User: The target is the HMA domain-containing protein from Bacillota bacterium.

Target sequence: MRAPGASCDTGHAITAADPRCGFTTRGVVRMKRQMFLFRDLTCPTCAAKLEASVRKMEGVRSASVSFATGALTVEYDEAVVSPEQIAQVVRALNLSVASVIDRPQG

Starting nanobody, numbered sequentially along the chain: QVQLQESGGGLVQAGDSLRLSCAASGRTVSELAVGWFRQAPGKEREFVAASSRKTYYADSVKGRFTISRNNAKNTVYLQMNSLKPEDTAVYYCVADDVGYDGGNPPEQMYDYWGQGTQVTVSS

Advisor: All structures and binding effects here are computed rather than measured, so they may be mistaken.

User: In the binder's CDR3 loop, G102 makes a backbone-to-backbone hydrogen bond with target A92, which P105 only grazes. What's the likely effect of G102S/P105T?

Advisor: Likely a loss in binding. S102 hardly reaches A92, T105 has no steady contact, and binder N104 loses its backbone hydrogen bond to target Q88. Glycine and proline both shape backbones, so either swap could unsettle this turn.

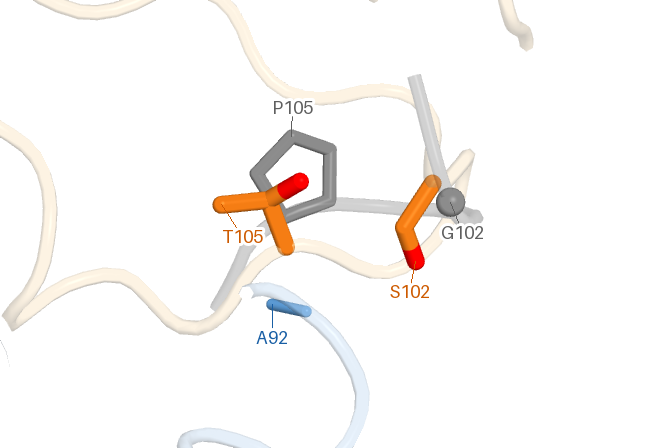
G102S/P105T near target A92, with the old binder overlaid on the new pose, old side chains gray, new ones orange and target residues blue. Here and below, any dashes link polar atoms that lie close in one sampled model; some don't hold up in repeat predictions, and the text doesn't count them.

User: Binder D111 forms salt bridges with target K49 and K56. Assess whether D111K damages binding.

Advisor: It does; predicted binding suffers. The bridges vanish and K111 only brushes K56. A positive charge is probably unwelcome beside these lysines.

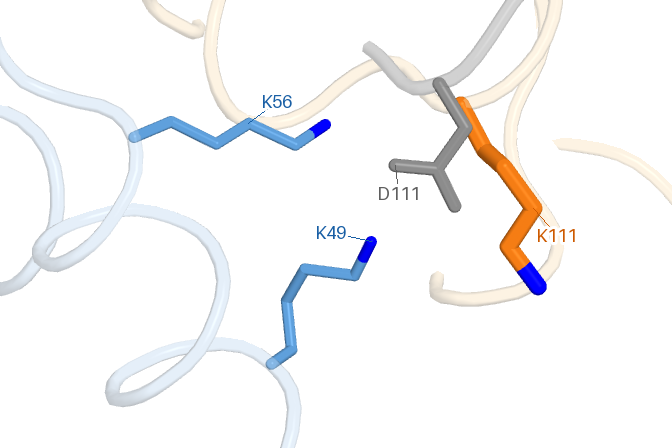
D111K with target K49 and K56.

User: Binder M109 packs against target V89, A92 and L93 and has a backbone hydrogen bond to K49, while binder G102 bonds to A92. Is G102M/M109A worse at binding than the incumbent, still the starting design?

Advisor: Yes, it is predicted to be far worse, and no reliable pose emerges. Alanine may leave the hydrophobic patch uncovered, methionine may crowd the turn, or both.

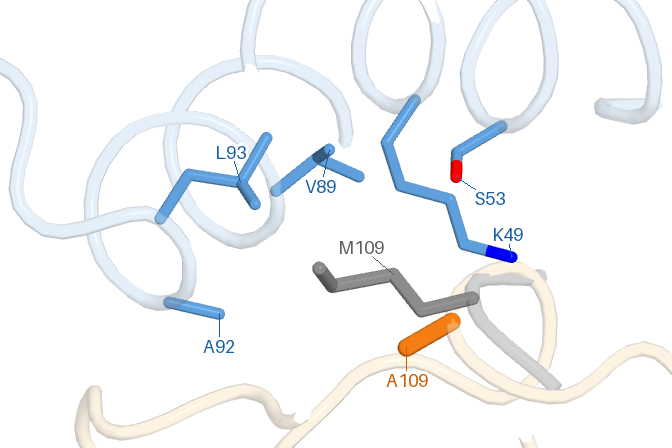
M109A, placed on the incumbent's pose, with target K49, V89, A92 and L93.

User: Binder D101 lightly touches target A92 and N94, and binder P106 rests on target Q88 and V89. Can you tell me whether D101Q/P106R improves or worsens binding?

Advisor: It likely worsens it. The binder sits differently, with Q101 against target V89 and R106 against E58, hydrogen bonding to the K56 backbone. Losing proline's snug fit may prompt the shift, but neither swap is tested alone.

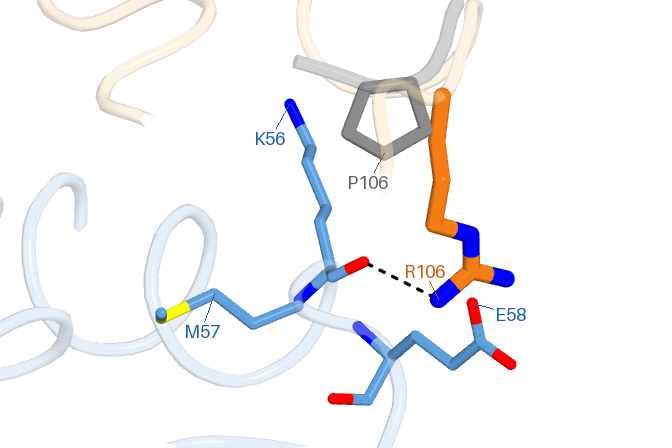
P106R with target K56, M57 and E58, the old binder overlaid on the new pose.

User: Binder Q108 lies against target S53, K56 and M57, with a backbone hydrogen bond to K56, and binder P106 covers target Q88 and V89. Is binding preserved in P106T/Q108D?

Advisor: No, predicted binding is greatly reduced, and the complex has no dependable arrangement. Aspartate may be too short and charged to replace glutamine's packing, and threonine lacks proline's rigid ring.

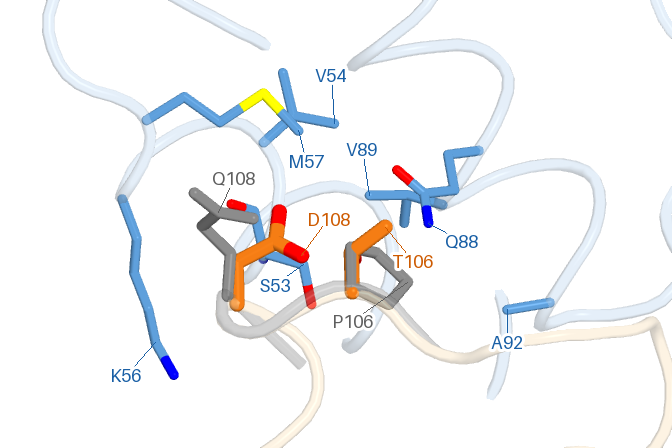
P106T/Q108D, placed on the incumbent's pose, with target S53, K56, M57, Q88 and V89.

User: Binder Y100 skims target A92, and binder E107 has no lasting target contact. What's the likely effect of Y100F/E107P?

Advisor: Likely a gain in binding, making this the incumbent. F100 settles onto A92, and binder M109 adds packing against target K49. P107 still makes no steady contact. Dropping the hydroxyl may suit the nonpolar surface, and proline may stiffen the loop, but their shares can't be separated.

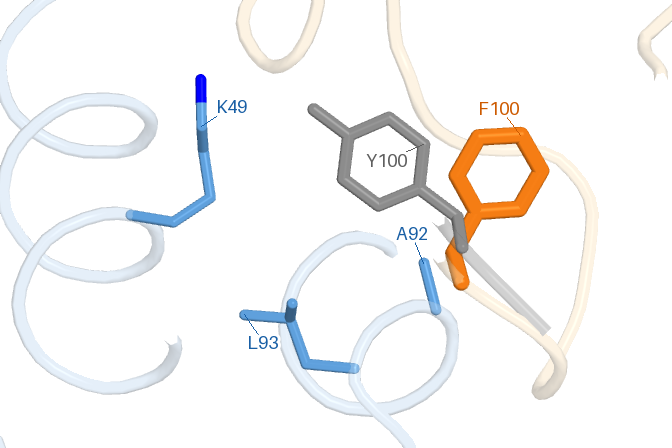
Y100F with target K49, A92 and L93.

User: Binder V98 leans on target K49, and binder F100 on target A92. Assess whether V98F/F100H damages binding.

Advisor: It does; binding is expected to suffer. F98 spreads across target T45, C46, K49 and L93, but H100 scarcely meets A92, and binder N104 loses its backbone bond to target Q88. The added bulk may displace the loop, or histidine may be too polar here.

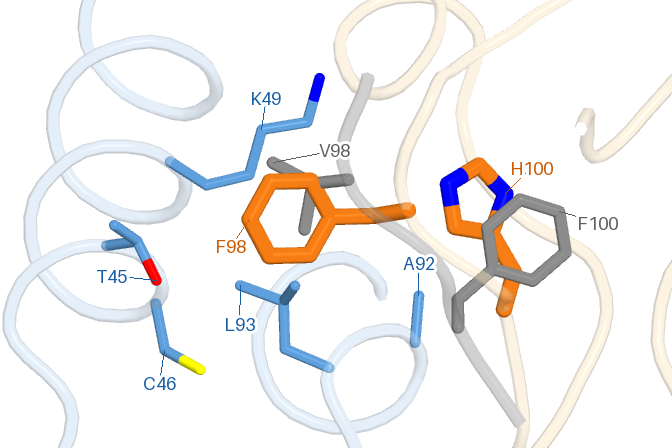
V98F/F100H with target T45, C46, K49, A92 and L93.

User: Binder G99 grazes target L93, and binder N104 has a backbone hydrogen bond to target Q88. Is G99H/N104P worse at binding than the incumbent?

Advisor: No, it is predicted to be better, and both swaps carry forward. H99 still only grazes L93 and P104 keeps the bond, so these contacts don't explain the gain. One possibility is that replacing glycine and adding proline help hold the loop in its bound shape.

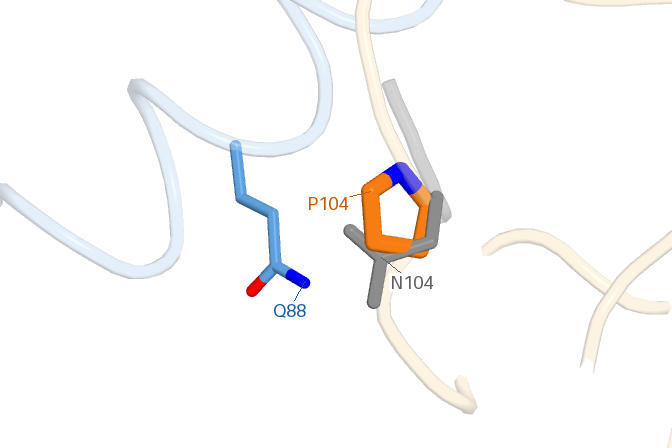
N104P with target Q88.

User: Binder D96 forms a salt bridge with target K49. Binder M109 has a backbone bond to that lysine and packs against it, A92 and L93. Does D96T/M109H improve or worsen binding?

Advisor: It worsens it, by prediction. T96 offers K49 only a neutral hydrogen bond. H109 keeps the K49 contacts but gives up packing on A92 and L93. Losing either the charge pairing or the hydrophobic cover could account for this.

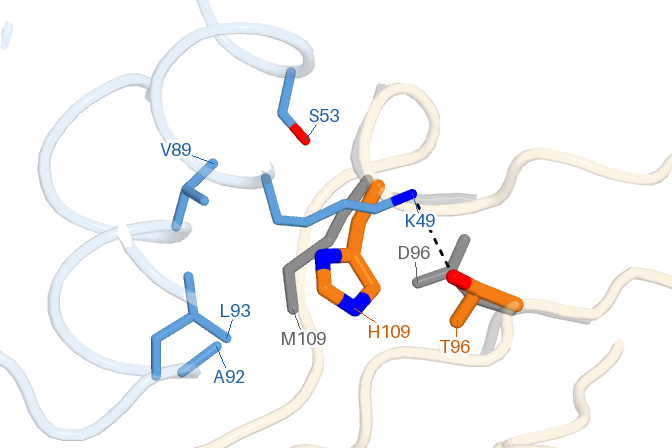
D96T/M109H with target K49, V89, A92 and L93.

User: Binder P105 now rests on target A92, and binder M109 on target K49, A92 and L93. Is binding preserved in P105T/M109L?

Advisor: No, it's likely reduced. L109 keeps the K49 backbone bond and packs against target K49, V89 and L93, but T105 hardly touches A92. Binder F100 moves from A92 to K49 and L93, binder Q108 gains a backbone bond to target S53, and binder P104 loses its bond to target Q88. The loop seems to settle less favorably, perhaps for want of proline's restraint, though leucine could contribute.

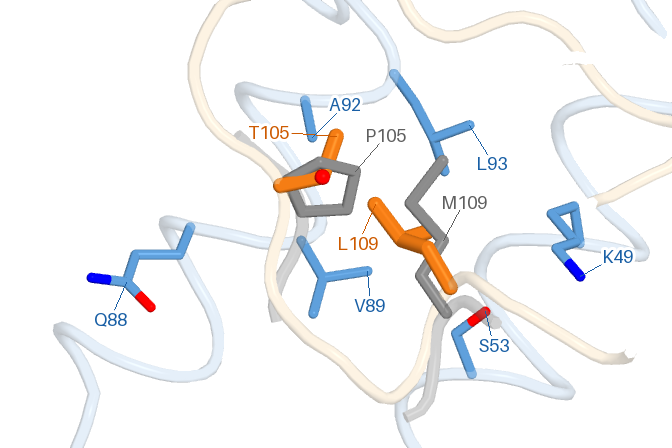
P105T/M109L with target K49, S53, Q88, V89, A92 and L93.

User: Binder D101 now hydrogen bonds to target N94, while binder D111 pairs with target K49 and K56. What's the likely effect of D101S/D111P?

Advisor: Likely a large loss in binding. S101 only brushes A92 and N94, and P111 only brushes the lysines. Binder P104 also loses its Q88 bond, and P105 its packing on A92. Removing both carboxylates probably frees the loop at separate anchor points.

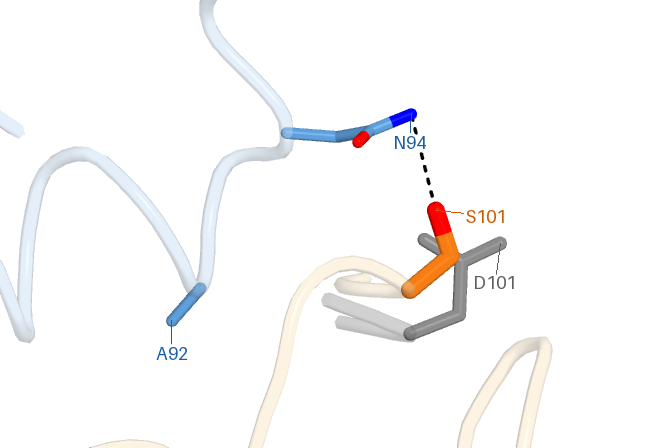
D101S with target A92 and N94.

User: In the incumbent, binder G102 makes only glancing contact with target R91, A92 and N94. Assess whether G102W damages binding.

Advisor: It does; predicted binding suffers badly, with no trustworthy pose. Serine and methionine here also appear in losing variants, which suggests that the turn needs glycine's small size or backbone freedom.

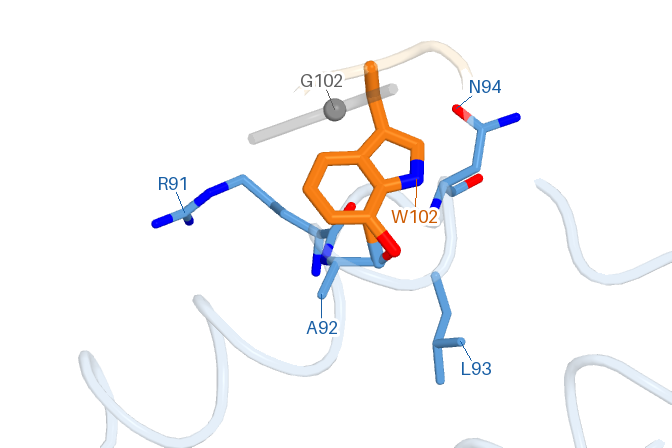
G102W with target R91, A92, L93 and N94.

User: Binder M109 packs against target K49, A92 and L93, with its backbone bond to K49. Is M109F worse at binding than the incumbent?

Advisor: No, it is predicted to be better and becomes the incumbent. F109 keeps the bond and the packing on K49 and L93, though not on A92. A rigid, nonpolar ring may fit against leucine and lysine's hydrocarbon stem better than flexible methionine or polar histidine does.

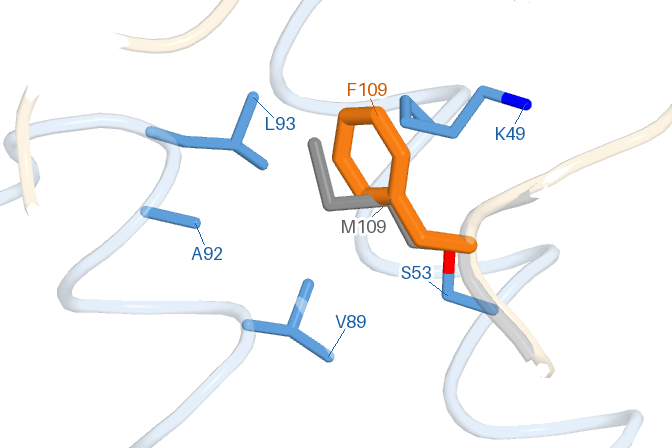
M109F with target K49, V89, A92 and L93.

User: Binder V98 sits against target K49, and binder F100 against target A92. Can you tell me whether V98A/F100T improves or worsens binding?

Advisor: It likely worsens it. A98 and T100 keep the same partners, so the contacts alone give no reason. The smaller side chains may simply bury less nonpolar surface.

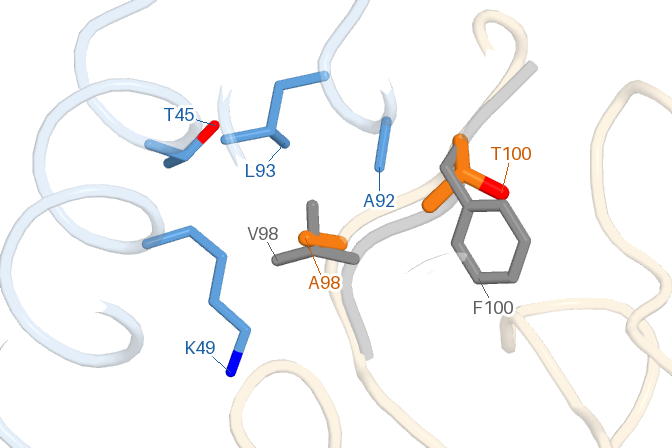
V98A/F100T with target T45, K49, A92 and L93.

User: Binder P105 lies on target A92, and binder F109 lies on target K49 and L93 with a backbone bond to K49. Is binding preserved in P105T/F109E?

Advisor: No, it's predicted to fall sharply, and no convincing pose is found. Glutamate probably suits the hydrophobic patch poorly, despite the nearby lysines. P105T appears only in losing variants and may share the blame.

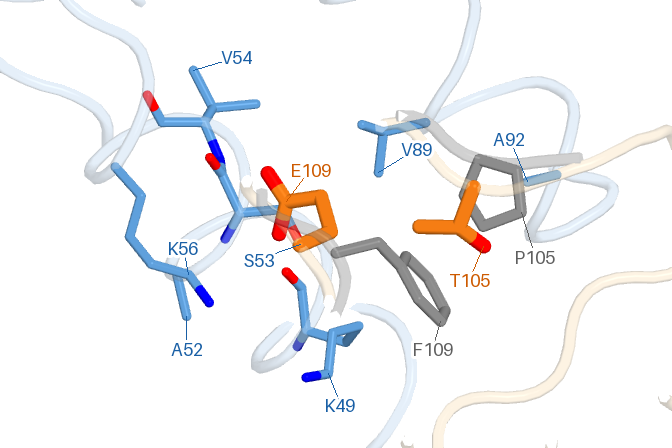
P105T/F109E, placed on the incumbent's pose, with target K49, S53, K56, V89 and A92.

User: Binder D111 still bridges target K49 and K56. What's the likely effect of D111W?

Advisor: Likely a loss in binding. W111 merely skims K56. Like lysine and proline here, tryptophan loses the salt bridges, which points to negative charge as what matters.

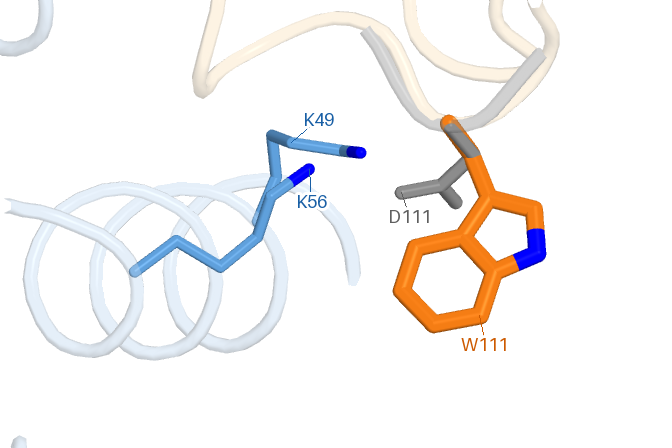
D111W with target K49 and K56.

User: Which design comes out best, and what does this target want from a binder?

Advisor: The best carries G99H/Y100F/N104P/E107P/M109F. It is predicted to bind far better than the start, with a confidently modelled interface.

Final sequence: QVQLQESGGGLVQAGDSLRLSCAASGRTVSELAVGWFRQAPGKEREFVAASSRKTYYADSVKGRFTISRNNAKNTVYLQMNSLKPEDTAVYYCVADDVHFDGGPPPPQFYDYWGQGTQVTVSS

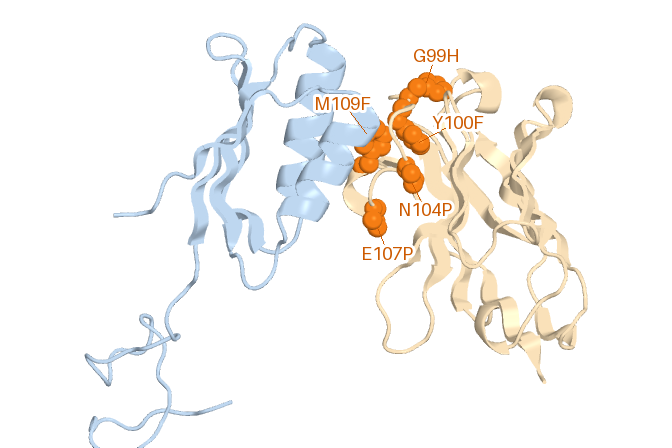
The final complex, with the target pale blue, the binder pale orange and side chains that differ from the start as orange spheres.

The predictions favor a CDR3 that pairs acids with the target's helical lysines and covers the nonpolar surface beside them. Binder D111 bridges target K49 and K56, and D96 also pairs with K49. Phenylalanine at binder position 109 suits target K49 and L93. With less direct evidence, the predictions favor binder V98 against K49, F100 against A92, D101 bonding to N94, and Q108 along S53, K56 and M57.

They also favor keeping binder G102, whose backbone bonds to target A92 in the final model, and a proline-rich stretch: P104 bonds through its backbone to Q88, P105 rests on A92, and P106 covers Q88 and V89. H99 and P107 arrive with gains but have no isolated effect.

The clearest things to avoid are losing the negative charge at binder position 111 and adding bulk at 102. Paired swaps also argue against small or polar side chains at 100 and 109, and against replacing P105 or P106.